# Fitting a nanobody to a DjlA domain protein

How do you bind a surface where oily and charged side chains lie side by side? Covering hydrocarbon is favorable, but taking water away from a charge is costly unless a partner replaces it. That is our problem on a co-chaperone DjlA N-terminal domain-containing protein from Pseudomonadota. Every structure and outcome here comes from computation, with nothing measured at the bench.

Here is the target: MTNFFQDLLDDYHSQIDRHNNRPFMEAAMAACSLVAIADGEVSLSERIRVDQILETLDELKVFDPHEAVDIFNEFNQAILKAPKQGREKAIEALRAVSNNQESASLLIRICVAISEAEGGKSLVDQIEIVMLCSLLGVKPEHCGLYVDDDPTDILAQGEKQDTPPES

Here is the starting nanobody: QVQLQESGGGLVQAGGSLRLSCAASGSISSDSLMGWYRQAPGKQREFVAISDEWAKLRAGSVKGRFTISRDNAKNTVYLQMNSLEPEDTAVYYCNVRSLSTEYWGQGTQVTVSA

Folding the sequences together gives this model.
């Protein structure tokens, strides 16, 4: 069986995958930047985790990793230089996943992986990820983010008999 | 331009309760989180609690004693502090933040006597 026909199909699928996944790749690099730079600098461990994600995730493997890392670094520099304007630029890129719950959830799980690069959970990063969940309409518990309160209990208007009445 | 006004601080005996309020004036985005940080003398400012419509997050040190709630119609966040301990003595700061903006209140003193 000739592999020429299969090579042509693989190339066609790769071109379609790059077109379909480019908005997601840009959103992922923006979100990684927002989380990684939250305390003012990107650690080596966080950068290694970005590289690992680019090498392993099907939605991202179709891109040149140097291109994706360049986009990540552009967001980092924009945020460091002018935090409000840089973060607004990153937020604009996140629009690509706002209409797709699966893509938004995957993006949040990527951010959780970045936040755990130092071997523990950064509270600064957790707060950042909670803000991303709010923006994207993703429940934090669906993405492996541990929160102190059960949102269901909070919506039910308070705690049981252990809480004194409020004045 | 957003301005934050805290109220409800004061002196209380250990085991007592206080309720802090923070009202935001001006326009805040619907995806903004409102919450509280505190700073004890000689220590760095630390996270206490933050809330939006979807989630609430509290520091482990206050879990089970502090409850955060929010009135979106009034742009006001509340911190109900129960079973107060002397270690809770600090200036409590209101914080409103989104991914692109951050605002801080002036702070309100909470003092818990033994």
């Amino acid at each position: 069986m000739t592999n020429f026909f299969q090579d042509l199909l693989d190339d066609y699928h790769s071109q379609i995958d790059r077109h379909n996944n480019r908005p997601f790749m840009e959103a992922a690099m923006a979100a990684c930047s927002l989380v990684a730079i939250a305390d003012g600098e990107v650690s080596l461990s966080e950068r290694i985790r970005v590289d690992q994600i680019l090498e392993t995730l099907d939605e991202l493997k179709v891109f040149d990793p140097h291109e994706a890392v360049d986009i990540f670094n552009e967001f980092n520099q924009a945020i460091l230089k002018a935090p409000k304007q840089g973060r607004e630029k990153a937020i604009e890129a996140l629009r690509a996943v706002s209409n797709n719950q699966e893509s938004a959830s995957l993006l949040i799980r990527i951010c959780v992986a970045i936040s755990e690069a130092e071997g523990g959970k950064s509270l600064v990063d957790q707060i950042e990820i909670v803000m991303l969940c709010s923006l994207l309409g993703v429940k934090p518990e669906h993405c492996g983010l541990y929160v102190d309160d059960d949102p269901t209990d909070i919506l039910a208007q308070g705690e049981k008999q252990d809480t004194p009445p409020e004045s | 331009q957003v301005q934050l006004q805290e109220s409800g601080g004061g002196l209380v005996q250990a085991g007592g309760s206080l309720r802090l309020s923070c009202a935001a004036s001006g326009s805040i985005s619907s995806d903004s989180l409102m919450g509280w940080y505190r700073q004890a003398p000689g220590k760095q400012r630390e996270f206490v609690a933050i809330s939006d419509e979807w989630a609430k997050l509290r520091a482990g040190s206050v879990k089970g004693r502090f409850t955060i709630s929010r009135d979106n119609a009034k742009n006001t966040v509340y911190l109900q502090m129960n079973s107060l301990e002397p270690e809770d003595t600090a200036v409590y700061y209101c914080n409103v933040r989104s991914l692109s903006t951050e605002y801080w209140g002036q702070g309100t003193q909470v003092t818990v006597s033994a």

We number sequentially along each chain, without an antibody scheme. At the outset, the nanobody cannot be placed reliably on the target.

## 1. S98Y

We begin in the binder's CDR3 loop with S98Y, which ranks worse than the start. Tyrosine puts an aromatic ring where a small serine was, but neither design has a trustworthy placement, so contacts cannot tell us why. We keep serine.

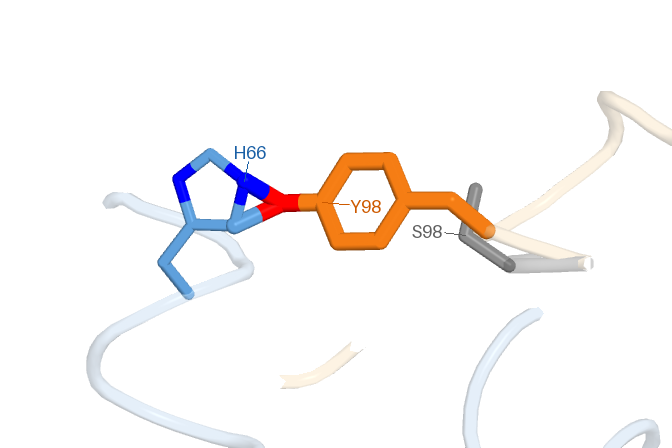
S98Y near target H66, with the old binder laid onto the new pose, the old side chain gray, the new one orange and the target residue blue. Each close-up shows one of several predicted models, with close polar atoms joined by dashes; the text goes by what most predictions agree on, which may be fewer bonds.

## 2. L99M

Next door, L99M leaves computed binding about the same. Branched leucine becomes flexible methionine, similarly hydrophobic, and the binder's position remains uncertain. The starting sequence stays.

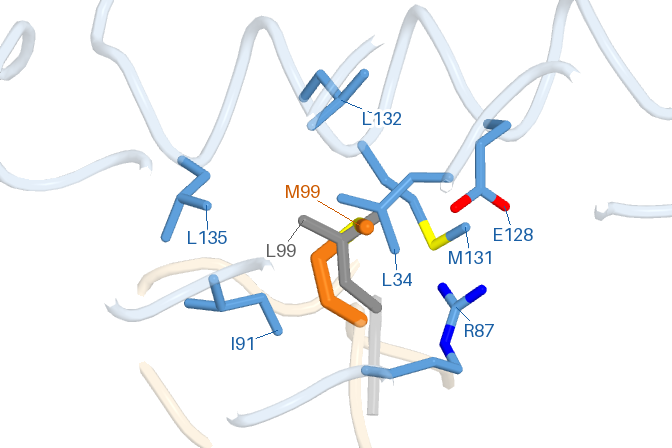
L99M among target I91, M131, L132 and L135.

## 3. S100V

With S100V, also in CDR3, computed binding goes up. The binder now has a credible placement, with its valine against target R87 and E88. Those residues have charged tips but hydrocarbon stems, which plausibly suit valine's methyl groups better than serine's hydroxyl. This becomes the best design so far.

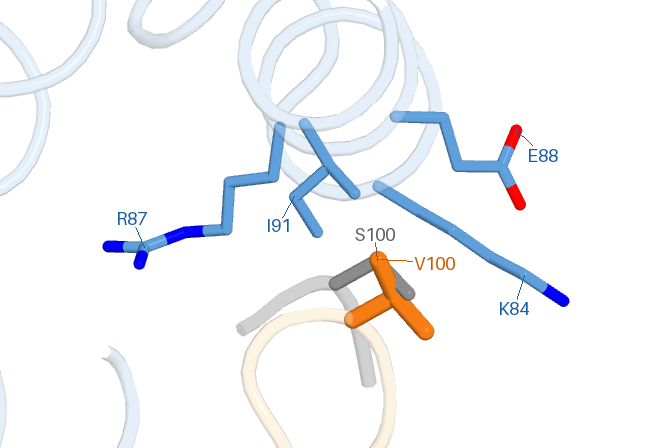
S100V beside target K84, R87, E88 and I91.

## 4. T101D

One step along, T101D ranks about level with the best design so far. Threonine only grazes target K84, whereas aspartate forms a salt bridge to it, and binder L57 gains contact with target V147. Why no benefit? Perhaps pairing the charges merely repays the cost of displacing their water. We keep threonine.

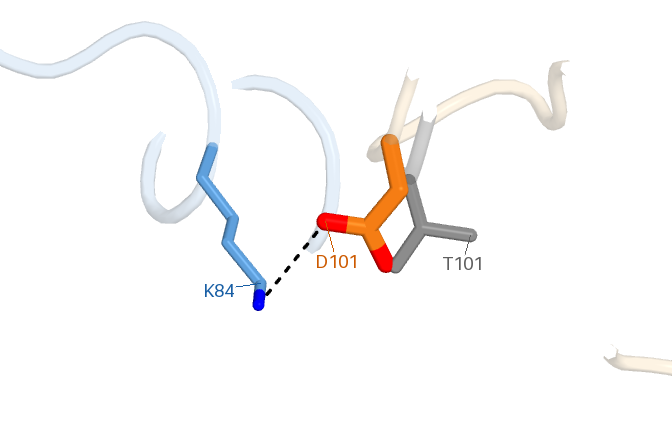
T101D and target K84.

## 5. D52A/W54Y

Over in CDR2, the D52A/W54Y variant is predicted to bind more tightly. Alanine brushes target V130 and S134 as aspartate did, and tyrosine rests against target G137 and K139 as tryptophan did. The binder shifts, but these similar contacts explain little. Removing a charge near V130 may help, as may the smaller ring; we cannot separate them. Both replacements carry forward alongside S100V.

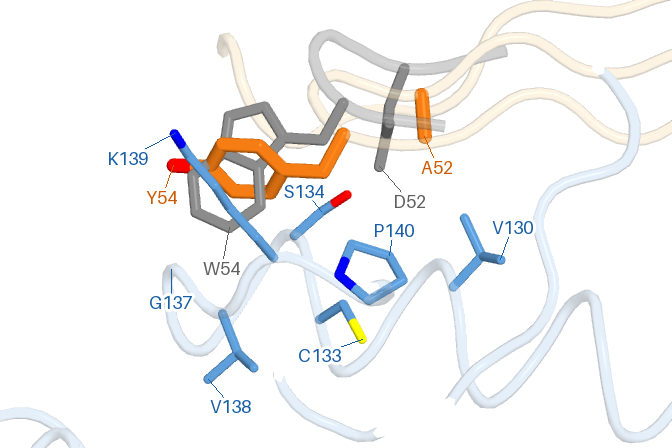
D52A/W54Y near target V130, S134, G137 and K139, with the old binder laid onto the new pose.

## 6. L57H

L57H, again in CDR2, ranks far worse. Leucine lies against target D148, and with histidine the complex becomes uncertain. You might expect histidine to suit an acidic neighbor, but it is mostly uncharged at neutral pH, and its flat, polar ring may substitute poorly for leucine's hydrocarbon. Leucine stays.

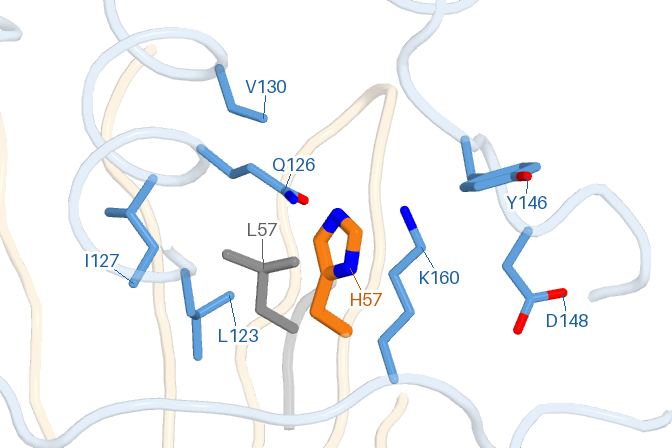
L57H with target Q126, I127, V130 and D148.

## 7. R97M

Back in CDR3, computed binding goes down with R97M. Arginine leans on target M131, while the methionine variant has no dependable placement. Methionine is also long and flexible, so arginine's charged, hydrogen-bonding tip may be what is missed. We retain arginine.

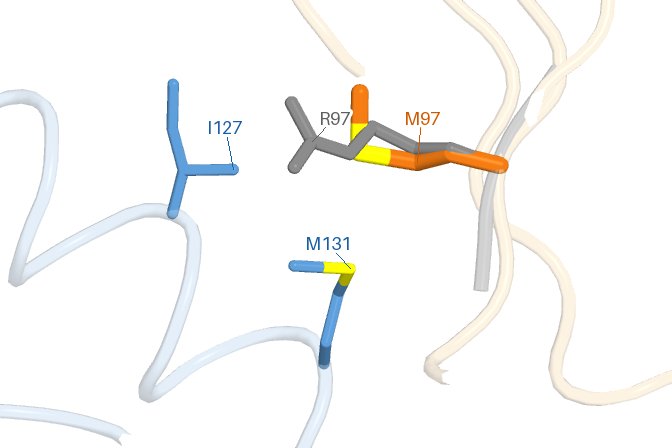
R97M near target I127 and M131, with the variant laid onto the earlier design's pose.

## 8. L99Y

The L99Y variant is predicted to bind more weakly. Leucine nestles among target I91, E128, M131, L132 and L135, and its backbone hydrogen-bonds to target R87. Tyrosine keeps those neighbors, reaches target L34, and hydrogen-bonds to the side chain and backbone of E128.

But the backbone bond to R87 disappears, as does binder V100's contact with that arginine. The likely lesson is that a large, polar-tipped ring fits this mostly oily pocket only at its neighbors' expense. We keep leucine.

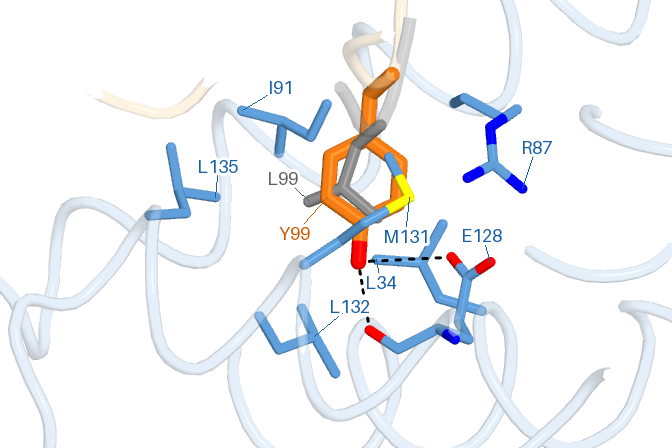
L99Y among target L34, R87, I91, E128 and M131.

## 9. S98A/V100P

Replacing both flanking residues, in S98A/V100P, sends computed binding sharply down. Beforehand, serine lightly touches target M131 and valine meets target R87 and E88; afterward, no arrangement is convincing. Proline restricts the backbone and removes an amide hydrogen, which could distort CDR3, but alanine may contribute too. Neither is kept.

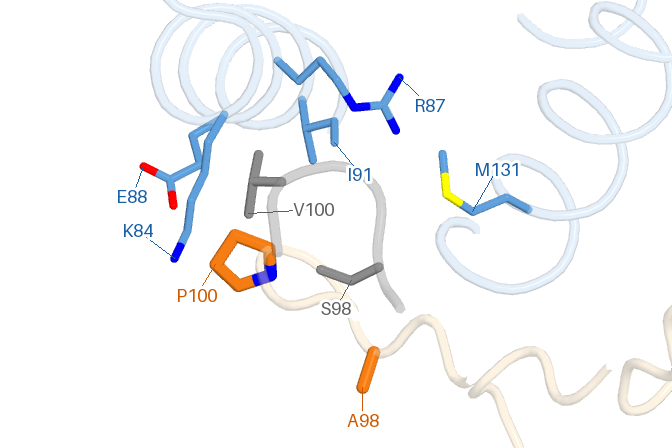
S98A/V100P with target K84, R87, E88 and M131.

## 10. L57H/R97A

The pair L57H/R97A ranks far below the best design so far. It removes the side chains that meet target D148 and M131, respectively, and leaves the binder's placement in doubt. Since L57H alone already causes a large drop, we cannot judge what alanine adds. Both are set aside.

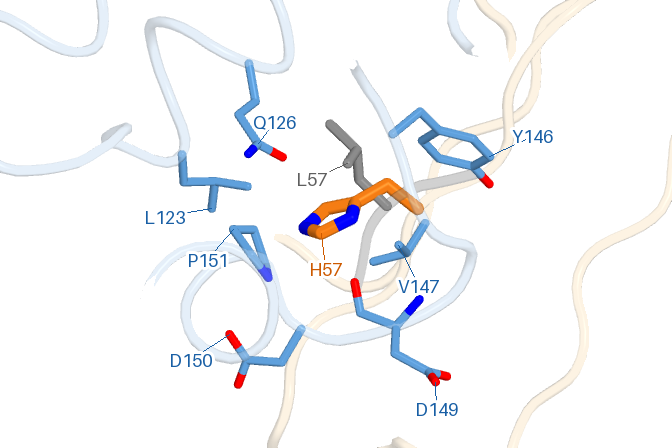
The L57H replacement with target L123, Q126, Y146 and V147.

## 11. L33Y/Y54T

L33Y/Y54T, spanning CDR1 and CDR2, is predicted to bind much more weakly. Binder L33 had contacted target M131, and Y54 had covered target G137 and K139; the new contacts cannot be trusted. Extra bulk at 33 could crowd the target helix, while threonine at 54 may be too short to cover the loop. We keep neither.

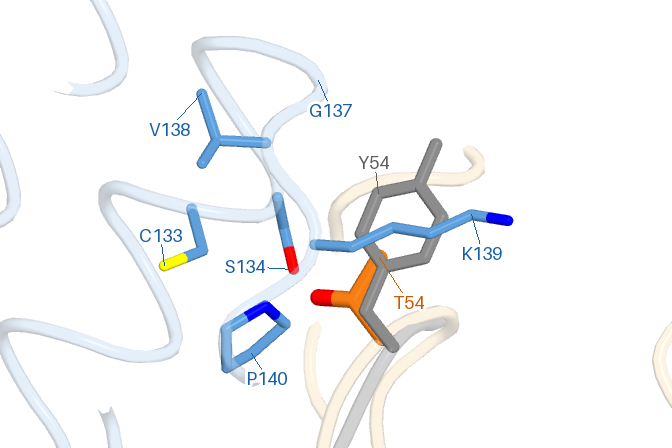
Y54T near target S134, G137 and K139, with the variant laid onto the earlier design's pose.

## 12. L57Q

With L57Q, computed binding falls steeply. Glutamine could in principle hydrogen-bond to target D148, which leucine touches, yet no reliable complex emerges. Histidine and glutamine now tell the same story, suggesting that this position depends on leucine's nonpolar character or shape. It remains leucine.

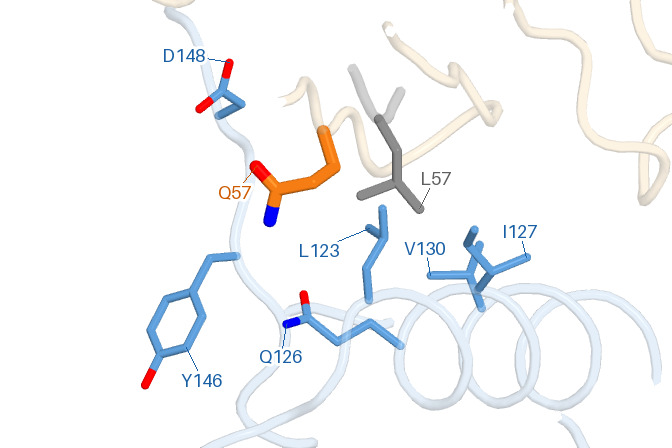
L57Q with target Q126, I127, V130 and D148.

## 13. L33F

On its own, L33F ranks worse. Phenylalanine keeps leucine's contact with target M131 and adds V130. However, the binder moves, and its Y54 loses contact with target G137 and K139. The larger ring seems to gain locally while prying another part of the interface away, and we leave it behind.

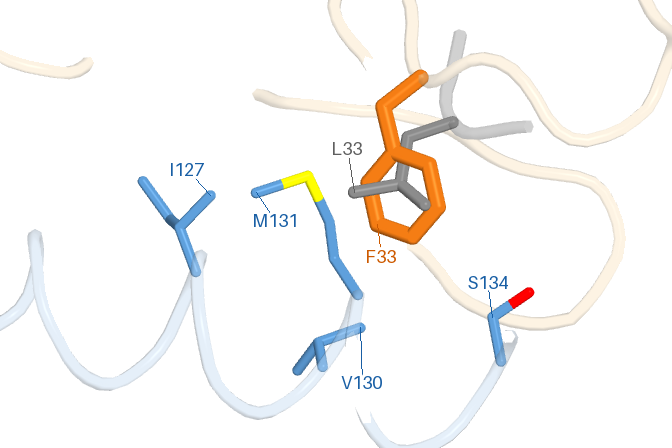
L33F beside target I127, V130, M131 and S134.

## 14. L33G/E53I

L33G/E53I ranks far better. Glycine, having no side chain, only skims target M131, where leucine pressed against it. In CDR2, glutamate hardly reached target S134, whereas isoleucine sits against it, with a backbone hydrogen bond as well. Elsewhere, binder V100 gains target K84, and binder R97 comes close to target R87, a potentially repulsive pairing.

Removing bulk at 33 may let the binder settle closer, which would fit the results with larger rings there. Exchanging a charge for hydrocarbon at 53 could matter just as much, and neither replacement is tested alone. Both join the best design so far.

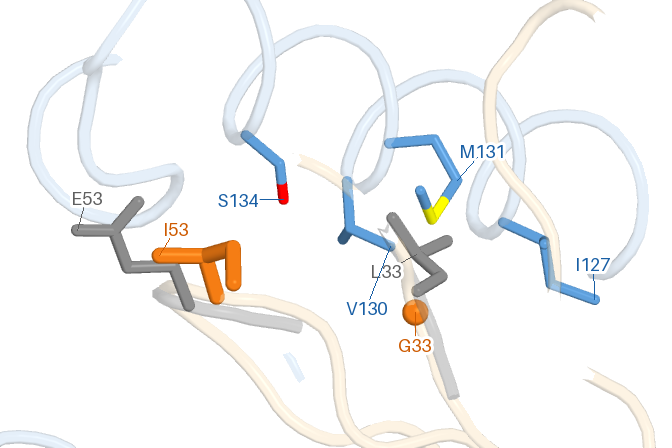
L33G/E53I with target I127, V130, M131 and S134.

## 15. R97V/L99W

For R97V/L99W in CDR3, predicted binding is far weaker. In the best design so far, arginine lies along target M131 and forms a salt bridge with E128, while leucine occupies the pocket of target I91, M131, L132 and L135. The variant cannot be positioned with confidence. Valine cannot make that salt bridge, and tryptophan may overfill the pocket; either could explain the result. Neither carries forward.

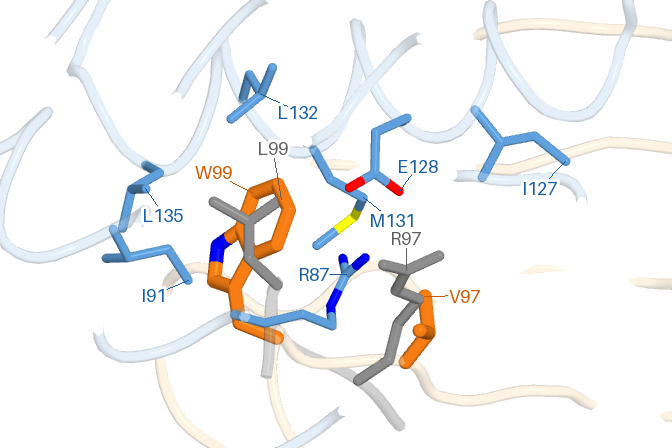
R97V/L99W among target R87, I91, E128, M131 and L135.

## What this target wants from a binder

The best design overall carries L33G/D52A/E53I/W54Y/S100V. It ranks far better than the start, and its interface is predicted with confidence.

Here is its sequence: QVQLQESGGGLVQAGGSLRLSCAASGSISSDSGMGWYRQAPGKQREFVAISAIYAKLRAGSVKGRFTISRDNAKNTVYLQMNSLEPEDTAVYYCNVRSLVTEYWGQGTQVTVSA

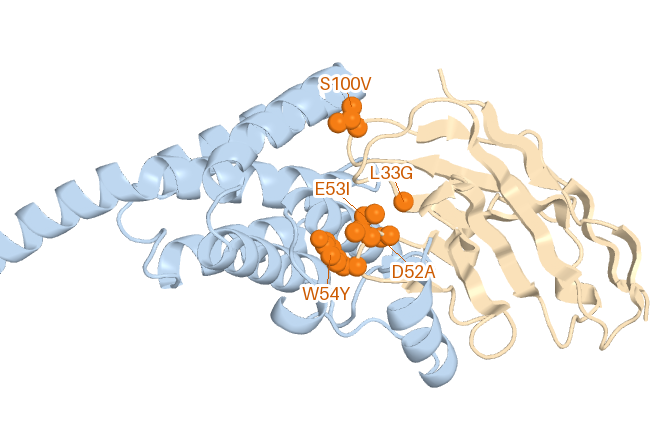
The whole final complex, with the target pale blue, the binder pale orange and side chains that differ from the start as orange spheres.

In CDR3, the predictions favor a medium-sized hydrophobic residue at 99, with leucine filling the pocket around target M131 and L132 while its backbone bonds to R87. Beside it, they favor valine at 100 against target K84, R87 and E88, and arginine at 97 to pair with target E128.

In CDR2, they favor leucine at 57, which now meets target Q126, I127, V130 and V147, a largely nonpolar patch. Alanine at 52 sits against target V130, and tyrosine at 54 spans target C133, S134 and the loop from G137 to K139. Those two are supported only as a pair, as are glycine at 33 and isoleucine at 53. Other modelled contacts, including framework F47 against target L123 and I127, remain untested.

The predictions discourage polar replacements at 57, aromatic rings at 33 or 99, removing arginine at 97 and, less certainly, proline at 100. Above all, they favor side chains that fit without disturbing their neighbors, since an added salt bridge or hydrogen bond does not necessarily raise computed binding.